# Design review: a three-helix-face minibinder against a DUF7888 domain

The target is the DUF7888 domain-containing protein from Bipolaris.

Target sequence: MSDNHVKEPNRVSKRAIASIIAGSVASVAGEQLTLALAGIVKKMLPLTEWEPAREAFTQEATMSLWNNNPDPAKWVAAVCYNQAWDVSNKSGISDVVSMKFSLGALNTDYDCMYIGKGTQFYTQGDGGFINLRYQYDDKACKYDPITGDLSC

Starting binder, 94 residues: MSKKEKLKEMLEKAEKKAEEAEGKNAVIYVQWEIFVAVVEQAIEDYKDDDQADELLEELEDLKDEIVEKMKENGIDEADEFRDELDELLEEFRN

In silico complex, binder last:
Amino acid sequence: MSDNHVKEPNRVSKRAIASIIAGSVASVAGEQLTLALAGIVKKMLPLTEWEPAREAFTQEATMSLWNNNPDPAKWVAAVCYNQAWDVSNKSGISDVVSMKFSLGALNTDYDCMYIGKGTQFYTQGDGGFINLRYQYDDKACKYDPITGDLSC
Amino acid sequence: MSKKEKLKEMLEKAEKKAEEAEGKNAVIYVQWEIFVAVVEQAIEDYKDDDQADELLEELEDLKDEIVEKMKENGIDEADEFRDELDELLEEFRN
């Protein structure tokens, strides 16, 4: 191991710290995304390991988004993703809410949103449950396990 | 007043701020609820005053992260939120 780190933090938080920024609350969907993400913060605070904490976050966040979906006929999927992404049609997604997820000096930003019918979501980075989680209506959407993309 | 009792007072004030924002400003409400959740956990974990300086630094970092994120998203209330939270942190610091 050639990775010799002498800059260990003087202070290390064992809690995941999250902030939610709601430039997206002008819409019903944006407000619901914001409230749904806030509702899972307490579940994250006791977590002490970075990889399991991110996996728990993506699972809890997308489950919360899905359970609080304000228009399931329109919004057929929910996603949280912390890598670069694109979509086939920007009008096919809700407002995006960004949540910074931190454990000590480690941090990442998740973008969370609903995806509507007729819209493809393209992952441009690593998949896996620490980075990416969907909840979706499997009659409306198809997951591509090779690319990590979702087509609704 | 002990530092733990000051944390409980801080929690009560933050809860009041969240209540005042509820139904009026979802962005501000959520930020106060995040702060409330962190302080609640901190009170549960608090064993003695040797932890106070580290906890204050963690709460200051949380404030900075929230305010930075609000500003990145064009939220006009970011400076007012910071000022209100600074008042609570100053009371804890003495």
């Amino acid at each position: 191991m050639s990775d010799n780190h002498v800059k260990e933090p003087n202070r290390v938080s064992k809690r995941a710290i999250a902030s939610i920024i709601a430039g997206s609350v002008a819409s019903v969907a944006g407000e619901q995304l914001t409230l749904a993400l806030a509702g899972i913060v307490k579940k994250m605070l006791p977590l002490t390991e970075w990889e399991p904490a991110r996996e728990a976050f993506t699972q809890e966040a997308t489950m919360s988004l899905w359970n609080n979906n304000p228009d399931p006929a329109k919004w057929v999927a929910a996603v949280c993703y912390n890598q670069a992404w694109d979509v086939s049609n920007k009008s096919g997604i809700s407002d995006v809410v960004s949540m910074k997820f931190s454990l000590g000096a480690l941090n990442t930003d998740y973008d969370c949103m609903y995806i509507g019918k007729g819209t493809q979501f393209y992952t441009q980075g690593d998949g896996g449950f620490i980075n990416l989680r969907y909840q979706y209506d499997d009659k409306a959407c198809k997951y591509d396990p090779i690319t990590g993309d979702l087509s609704c | 007043m002990s530092k733990k009792e000051k944390l409980k007072e801080m929690l009560e004030k933050a809860e009041k701020k969240a209540e005042e924002a509820e139904g009026k400003n979802a962005v501000i409400y959520v930020q106060w609820e995040i702060f409330v959740a962190v302080v609640e956990q901190a009170i549960e974990d608090y064993k003695d005053d040797d932890q106070a300086d580290e906890l204050l630094e963690e709460l200051e970092d949380l404030k900075d992260e929230i305010v930075e994120k609000m500003k990145e998203n064009g939220i006009d209330e970011a400076d007012e939120f910071r000022d209100e939270l600074d008042e609570l942190l100053e009371e804890f610091r003495n």

Whether a variant binds better or worse is a prediction drawn from modelled complexes of the two proteins; neither the structures nor the outcomes have been measured.

## 1. Valine 30 to alanine, lysine 47 to tyrosine, isoleucine 66 to phenylalanine

The complex formed by the target and the binder bearing these three edits is likely much tighter than with the template, here the starting binder. On binder helix 2, Val30 rests against target Thr34 and Ala38; Ala30 makes only light contact there and with target Ile20. Tyr47, in a loop, grazes target Asn10, and Phe66, on helix 3, grazes target Ser19. Unedited binder Ile34 gains target Val41. The smaller side chain at 30 may let the helices sit better, but the edits came together and none can be credited alone. All three enter the template.

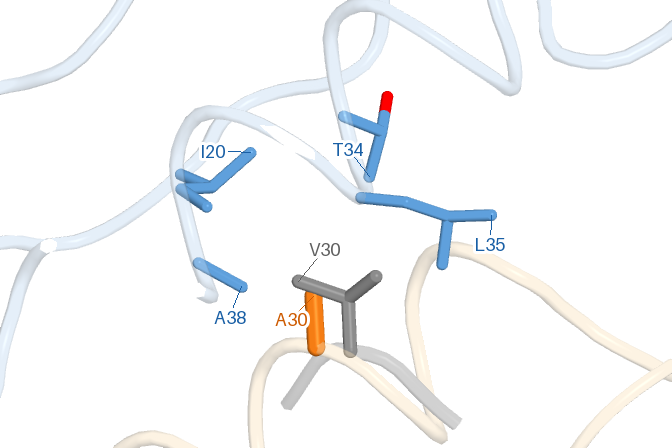
Valine 30 to alanine beside target Ile20, Thr34, Leu35 and Ala38, with the old side chain in gray, the new one in orange and the target's residues in blue. Each close-up shows one of several predicted models, with close polar atoms joined by dashes; the text follows the consensus of the predictions, so the two can differ.

## 2. Alanine 21 to serine, valine 38 to tryptophan

From what the model says, this pair likely diminishes binding by a wide margin. Binder residue 21, on helix 1, has no steady target contact in the template. Val38, on helix 2, sits against target Leu45. With both edits the model finds no placement it can trust, so the new contacts cannot be read. The much larger tryptophan may not fit where valine did. The template stays as it was.

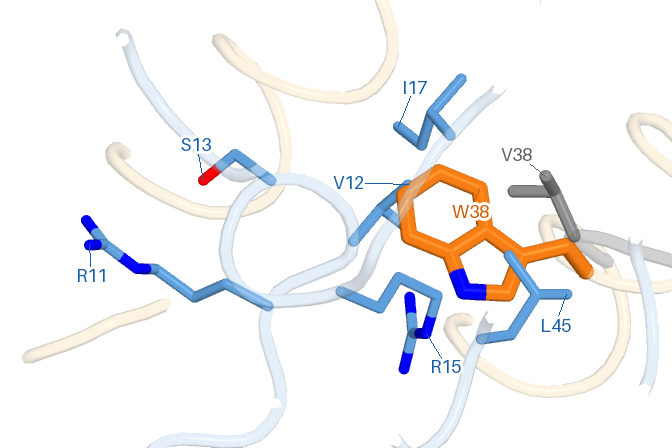
Valine 38 to tryptophan, laid onto the template's pose, near target Arg15, Ile17 and Leu45.

## 3. Leucine 11 to lysine, valine 38 to tryptophan

Following these edits, the binder–target complex shows badly impaired binding in the prediction. Leu11, on helix 1, has no steady target contact, while Val38 again starts against target Leu45. The variant's pose is too uncertain to interpret. Tryptophan's bulk is again a plausible problem, though lysine 11 changes alongside it. The template is unchanged.

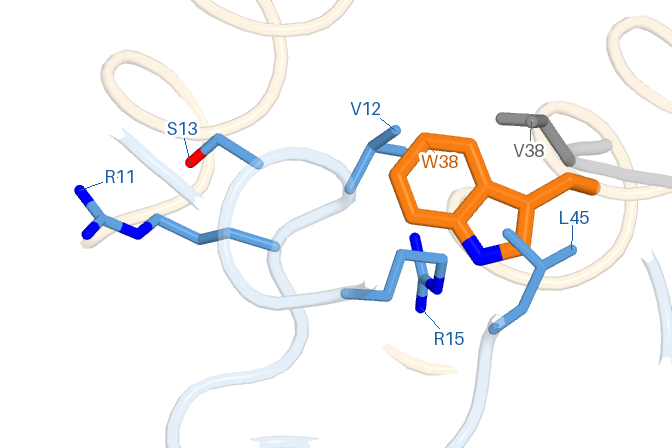
Valine 38 to tryptophan, laid onto the template's pose, near target Arg11, Arg15 and Leu45.

## 4. Valine 38 to tryptophan, arginine 82 to lysine

With this pair, the binder appears, in the model, to bind the target far less tightly. Residue 82, on helix 4, has no steady target contact before or after, and its positive charge is kept. Trp38 still rests against target Leu45, as Val38 does, but the whole binder shifts. Making room for the larger ring may cause that shift; the contact at 38 alone does not explain the loss. The template stands.

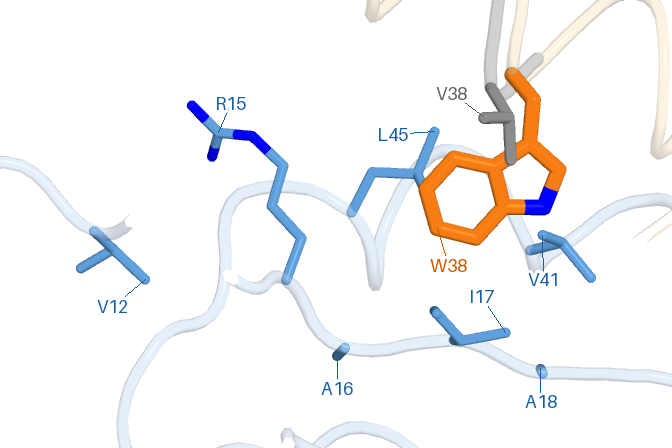
Valine 38 to tryptophan near target Arg15, Ile17, Val41 and Leu45.

## 5. Tyrosine 29 to lysine, valine 38 to tryptophan

Consider tyrosine 29 to lysine with valine 38 to tryptophan. Relative to the template, the predicted affinity of this binder for the target is raised. Both residues are on helix 2. Lys29 keeps Tyr29's contact with target Leu35, while Trp38 now lies against target Arg15 instead of Leu45. A broad aromatic ring can suit a positively charged arginine, which may help. Tryptophan 38 came with heavy predicted losses in three other pairings, so its value seems to depend on its company, perhaps on lysine 29, which is not tested alone. Both edits are carried forward.

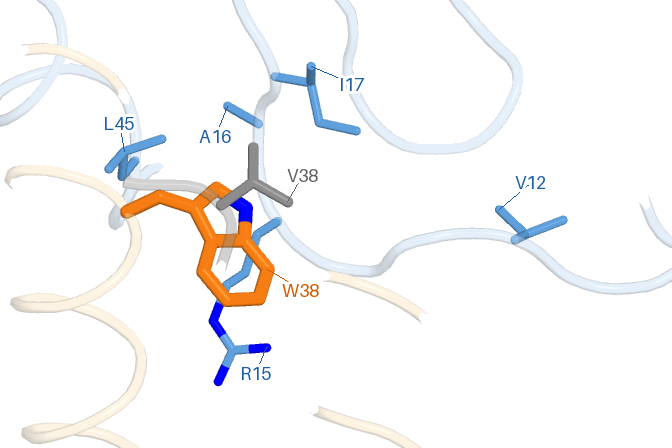
Valine 38 to tryptophan near target Arg15, Ile17 and Leu45.

## 6. Alanine 37 to valine, glutamate 65 to serine

The verdict on this pair is strongly reduced binding, as predicted. Ala37, on helix 2, sits against target Lys42. Glu65, on helix 3, forms a salt bridge with target Lys100 and a hydrogen bond with target Ser19. The variant has no dependable pose. Serine has no charge with which to hold Lys100, a likely cost, but the added bulk of valine 37 could contribute too. Neither edit is kept.

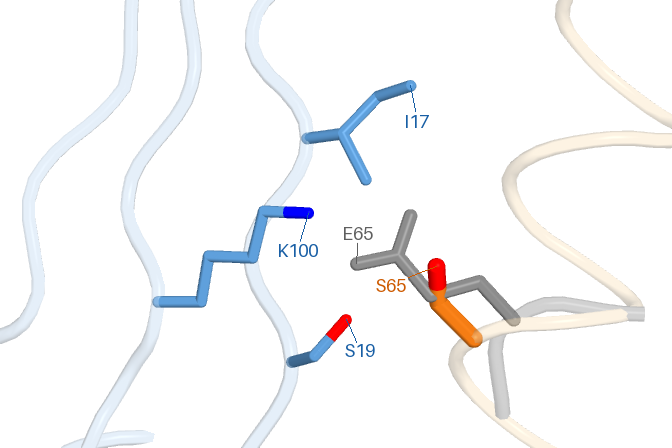
Glutamate 65 to serine, laid onto the template's pose, near target Ile17, Ser19 and Lys100.

## 7. Alanine 30 to leucine, aspartate 61 to asparagine

From what the model says, these edits likely diminish binding severely. Ala30 lightly touches target Ile20, Thr34, Leu35 and Ala38, whereas Asp61, on helix 3, has no steady target contact. The model cannot settle how the variant sits. Leucine is much larger than alanine and may crowd this close spot between the helices, although asparagine 61 cannot be ruled out as a factor. The template remains.

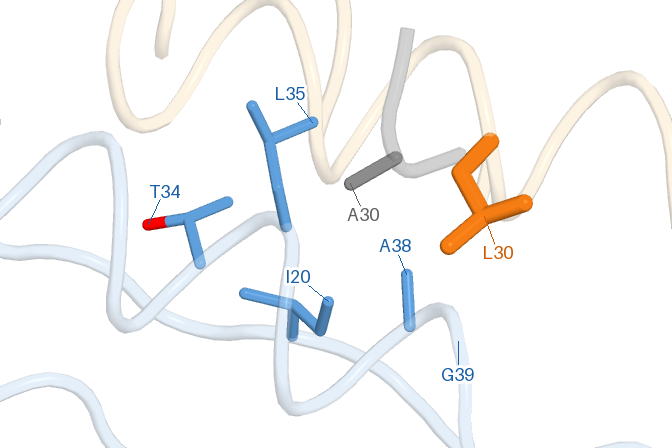
Alanine 30 to leucine, laid onto the template's pose, near target Ile20, Thr34, Leu35 and Ala38.

## 8. Alanine 37 to valine, phenylalanine 66 to isoleucine

The complex formed by the target and the binder bearing these edits is likely far looser than with the template. Ala37 lies against target Lys42, and Phe66 against target Ser19. No reliable arrangement emerges for the variant. Extra bulk at 37 is a possible cause, as is the loss of the aromatic ring at 66, and this pair cannot separate them. The template is retained.

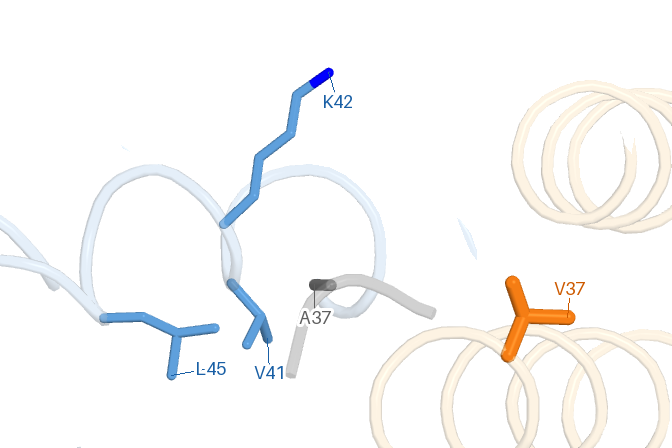
Alanine 37 to valine, laid onto the template's pose, near target Val41, Lys42 and Leu45.

## 9. Isoleucine 34 to valine, glutamate 65 to serine

With these edits, the binder appears to bind the target much less tightly, according to the prediction. Ile34, on helix 2, fills a greasy patch against target Ala38 and Val41; Glu65 holds target Lys100 and Ser19. The pose of the variant cannot be trusted. Valine is slightly shorter and serine uncharged, so lost packing and lost charge pairing are both plausible. Neither edit is adopted.

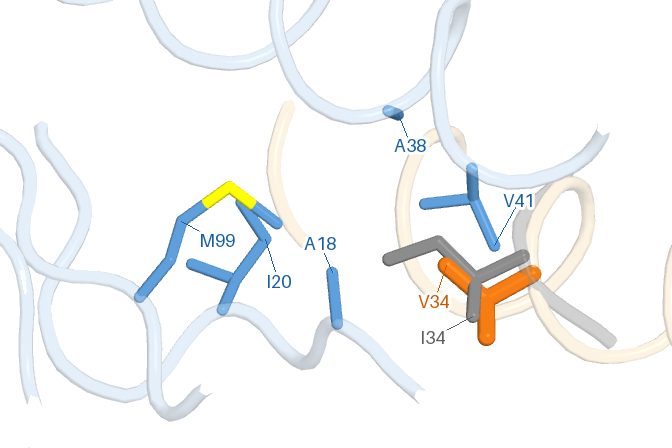
Isoleucine 34 to valine near target Ile20, Ala38 and Val41.

## 10. Alanine 30 to threonine, glutamate 54 to aspartate, phenylalanine 66 to leucine

The verdict on this trio is greatly reduced binding, as modelled. Thr30 actually sits more firmly against target Ile20, Thr34 and Ala38 than Ala30 does. Asp54, on helix 3, trades a light touch on target Arg11 for contact with target Val12, and Leu66 keeps target Ser19. Elsewhere, Lys29 loses target Leu35, Ile34 loses target Ala38, and Glu65 loses its hydrogen bond to target Ser19. Added size at 30 may disturb its neighbors, but three edits share the blame. The template stays.

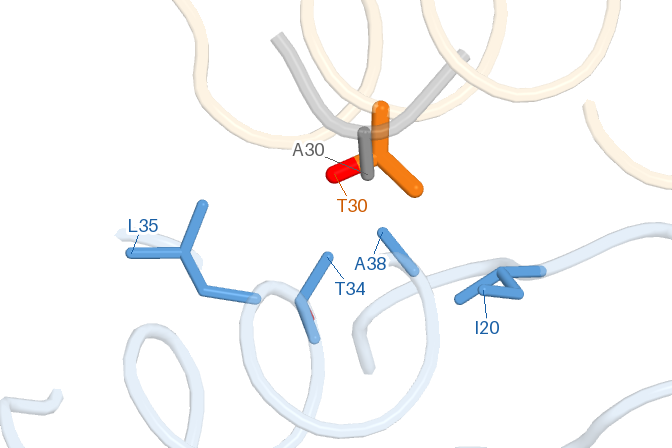
Alanine 30 to threonine near target Ile20, Thr34, Leu35 and Ala38.

## 11. Glutamate 58 to tyrosine, lysine 69 to asparagine

Following these edits, the binder–target complex shows heavily impaired binding, by prediction. On helix 3, Glu58 forms a salt bridge with target Arg15, and Lys69 rests against target Ile21. Tyr58 instead meets target Ile17 and Val41 and hydrogen-bonds to the backbone of target Ala18; Asn69 finds no steady partner. The binder shifts, and Glu65 loses its salt bridge with target Lys100. The new tyrosine contacts probably do not repay the lost charge pairs. The template is kept.

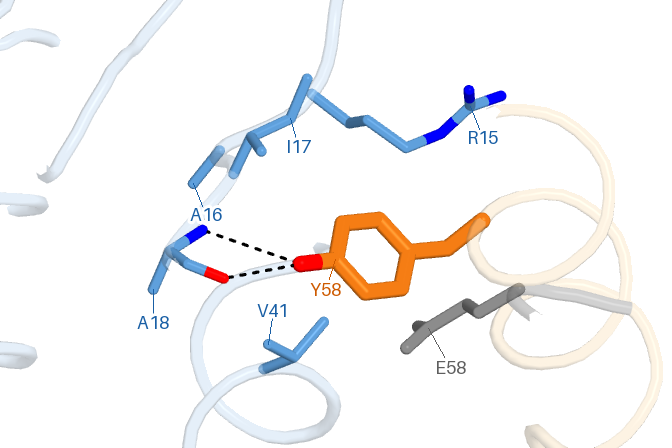
Glutamate 58 to tyrosine, with the old binder laid onto the new pose, near target Arg15, Ile17, Ala18 and Val41.

## 12. Glutamate 40 to arginine, phenylalanine 66 to leucine

Consider glutamate 40 to arginine with phenylalanine 66 to leucine. Relative to the template, the predicted affinity of this binder for the target is neither clearly raised nor lowered. Glu40, on helix 2, only brushes target Lys42, and Arg40 has no steady contact. Leu66 stays against target Ser19, as Phe66 does. Little seems to rest on residue 40's charge, and a greasy side chain of either shape appears to serve at 66. The template does not change.

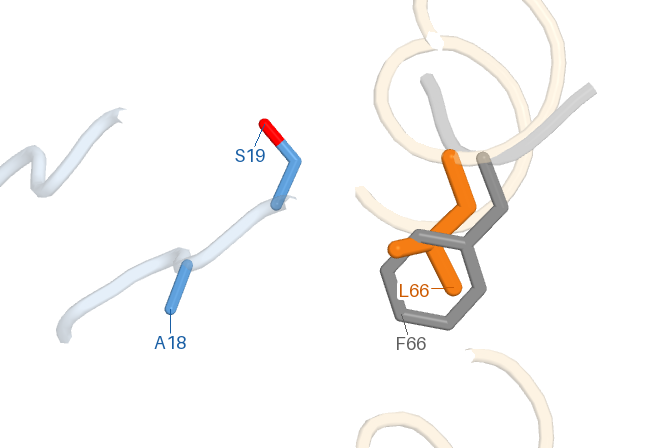
Phenylalanine 66 to leucine near target Ala18 and Ser19.

## 13. Glutamate 40 to leucine, glutamate 54 to aspartate

From what the model says, this pair likely diminishes binding by a large amount. Glu40 and Glu54 make only slight contact, with target Lys42 and Arg11 respectively. The variant's placement is unresolved. Such weak contacts do not explain so large a loss; aspartate's shorter reach at 54 is one possibility, and a greasy leucine at 40 is another. Both edits are dropped.

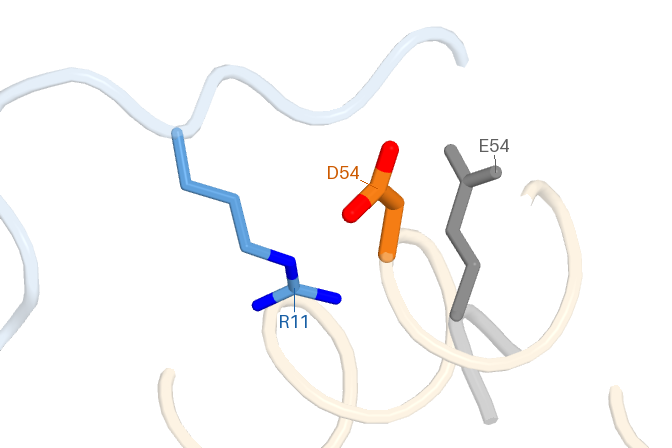
Glutamate 54 to aspartate, laid onto the template's pose, near target Arg11.

## 14. Glutamate 54 to aspartate, leucine 62 to isoleucine

With these edits, the binder appears, in the model, to bind the target far less tightly. Both residues are on helix 3: Glu54 brushes target Arg11, and Leu62 brushes target Ile17. No firm pose comes out. Aspartate keeps the charge but is shorter, and isoleucine has a different shape from leucine; either change might matter, yet the light starting contacts leave the size of the loss unexplained. The template holds.

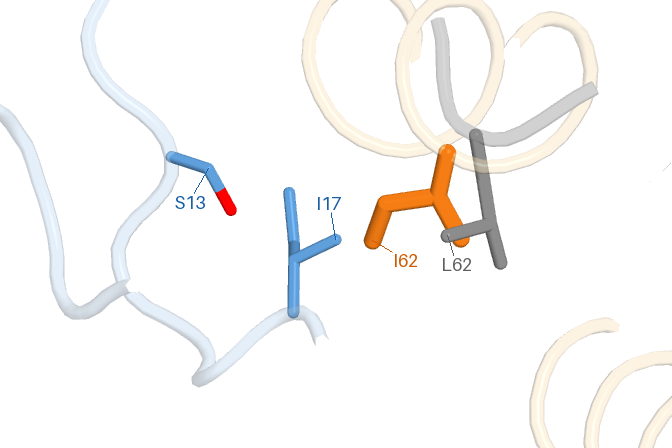
Leucine 62 to isoleucine, laid onto the template's pose, near target Ser13 and Ile17.

## 15. Glutamate 58 to serine, glutamate 65 to glutamine

The complex formed by the target and the binder bearing this pair is likely much looser than with the template. Glu58 pairs with target Arg15; Glu65 pairs with target Lys100 and hydrogen-bonds with target Ser19. The model offers no credible pose for the variant. Both edits remove a negative charge that faces a positive one, which is the likeliest reason, though their shares cannot be divided. The template is unaltered.

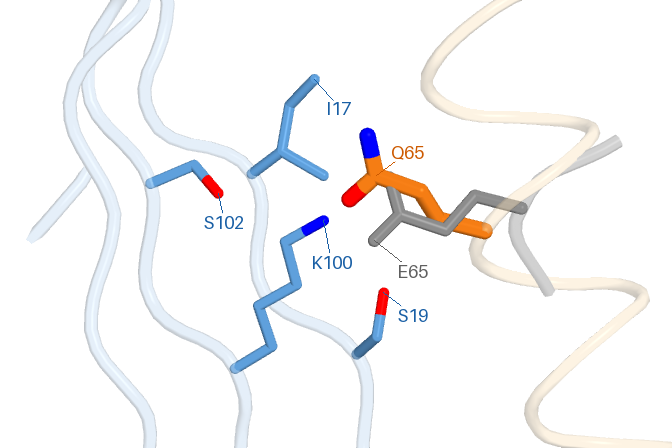
Glutamate 65 to glutamine, laid onto the template's pose, near target Ile17, Ser19 and Lys100.

## 16. Leucine 11 to lysine, tyrosine 46 to phenylalanine

Following these edits, the binder–target complex shows improved binding in the prediction. Neither residue 11, on helix 1, nor residue 46, in a loop, has a steady target contact before or after. The gains lie elsewhere: Glu54 forms a salt bridge with target Lys14, and Asn73, on helix 3, rests against target Gly23 and hydrogen-bonds to its backbone. Any effect of the edits must be indirect, and the contacts do not show how it arises. Both join the template.

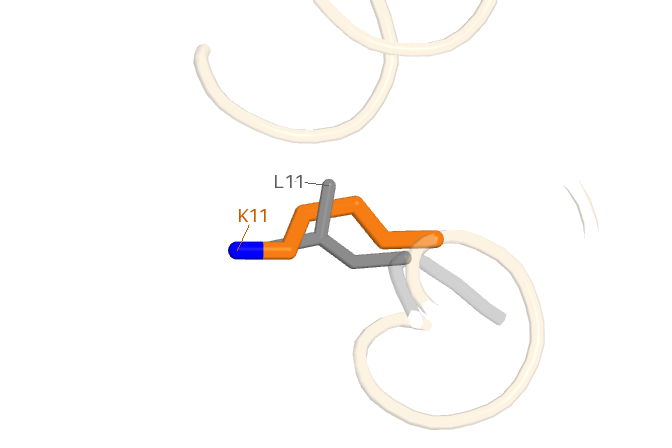
Leucine 11 to lysine, with no target residue close enough to be drawn.

## 17. Isoleucine 34 to valine, glutamate 54 to glutamine

The verdict on this pair is sharply reduced binding, as predicted. Ile34 sits against target Ile20, Ala38 and Val41; Val34 keeps Val41, adds Ser19 and loses the other two. Gln54 gives up the salt bridge with target Lys14 for a light touch on target Val12. Binder Glu58 also loses target Arg15, and Leu62 loses target Ile17. Less greasy bulk and a missing charge are both likely contributors. The template stays as it was.

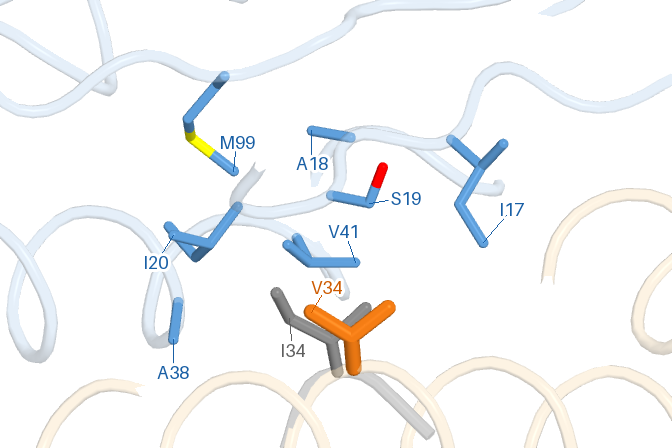
Isoleucine 34 to valine near target Ser19, Ile20, Ala38 and Val41.

## The final design

The best design is the template left by variant 16, predicted to bind far better than the starting binder. It carries lysine 11, lysine 29, alanine 30, tryptophan 38, phenylalanine 46, tyrosine 47 and phenylalanine 66.

Final binder: MSKKEKLKEMKEKAEKKAEEAEGKNAVIKAQWEIFVAWVEQAIEDFYDDDQADELLEELEDLKDEFVEKMKENGIDEADEFRDELDELLEEFRN

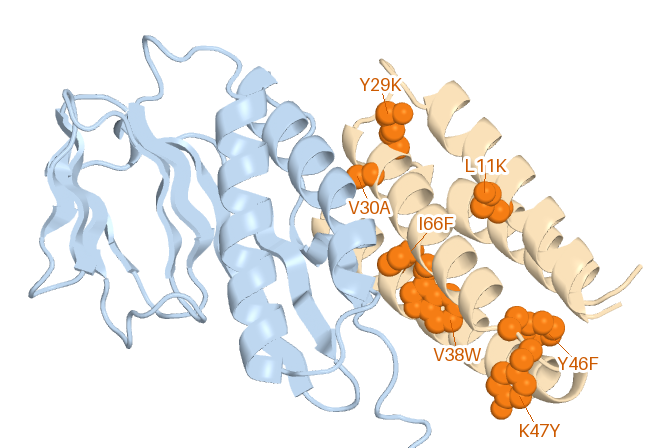
The whole final complex, with the target in pale blue, the binder in pale orange and the side chains that differ from the start as orange spheres.

## What this target wants from a binder

The predictions favor a binder that lays two helices on the target, one mostly greasy and one lined with negative charge. On helix 2, isoleucine suits position 34, against target Ile20, Ala38 and Val41; both valine variants fare far worse, each with a second edit. Positions 30 and 37 seem to want alanine, since every larger side chain tried on the later templates accompanies a large loss. Tryptophan 38 is favored only alongside lysine 29.

On helix 3, glutamate is the safest choice at 58 and 65, facing target Arg15 and Lys100, and at 54, near target Lys14. Aspartate and glutamine at 54 both appear only in losing combinations. Asp45, never varied, also pairs with Arg15. Position 66 accepts phenylalanine or leucine, while isoleucine there is doubtful. Lysine 69 and asparagine 73 are worth keeping for their contacts with target Ile21 and Gly23. Position 40 tolerates arginine.

Best avoided are the loss of negative charge opposite the target's basic residues and added bulk where helix 2 sits close. Because the edits always came in groups, single changes at 30, 37, 54 and 65 would teach the most next.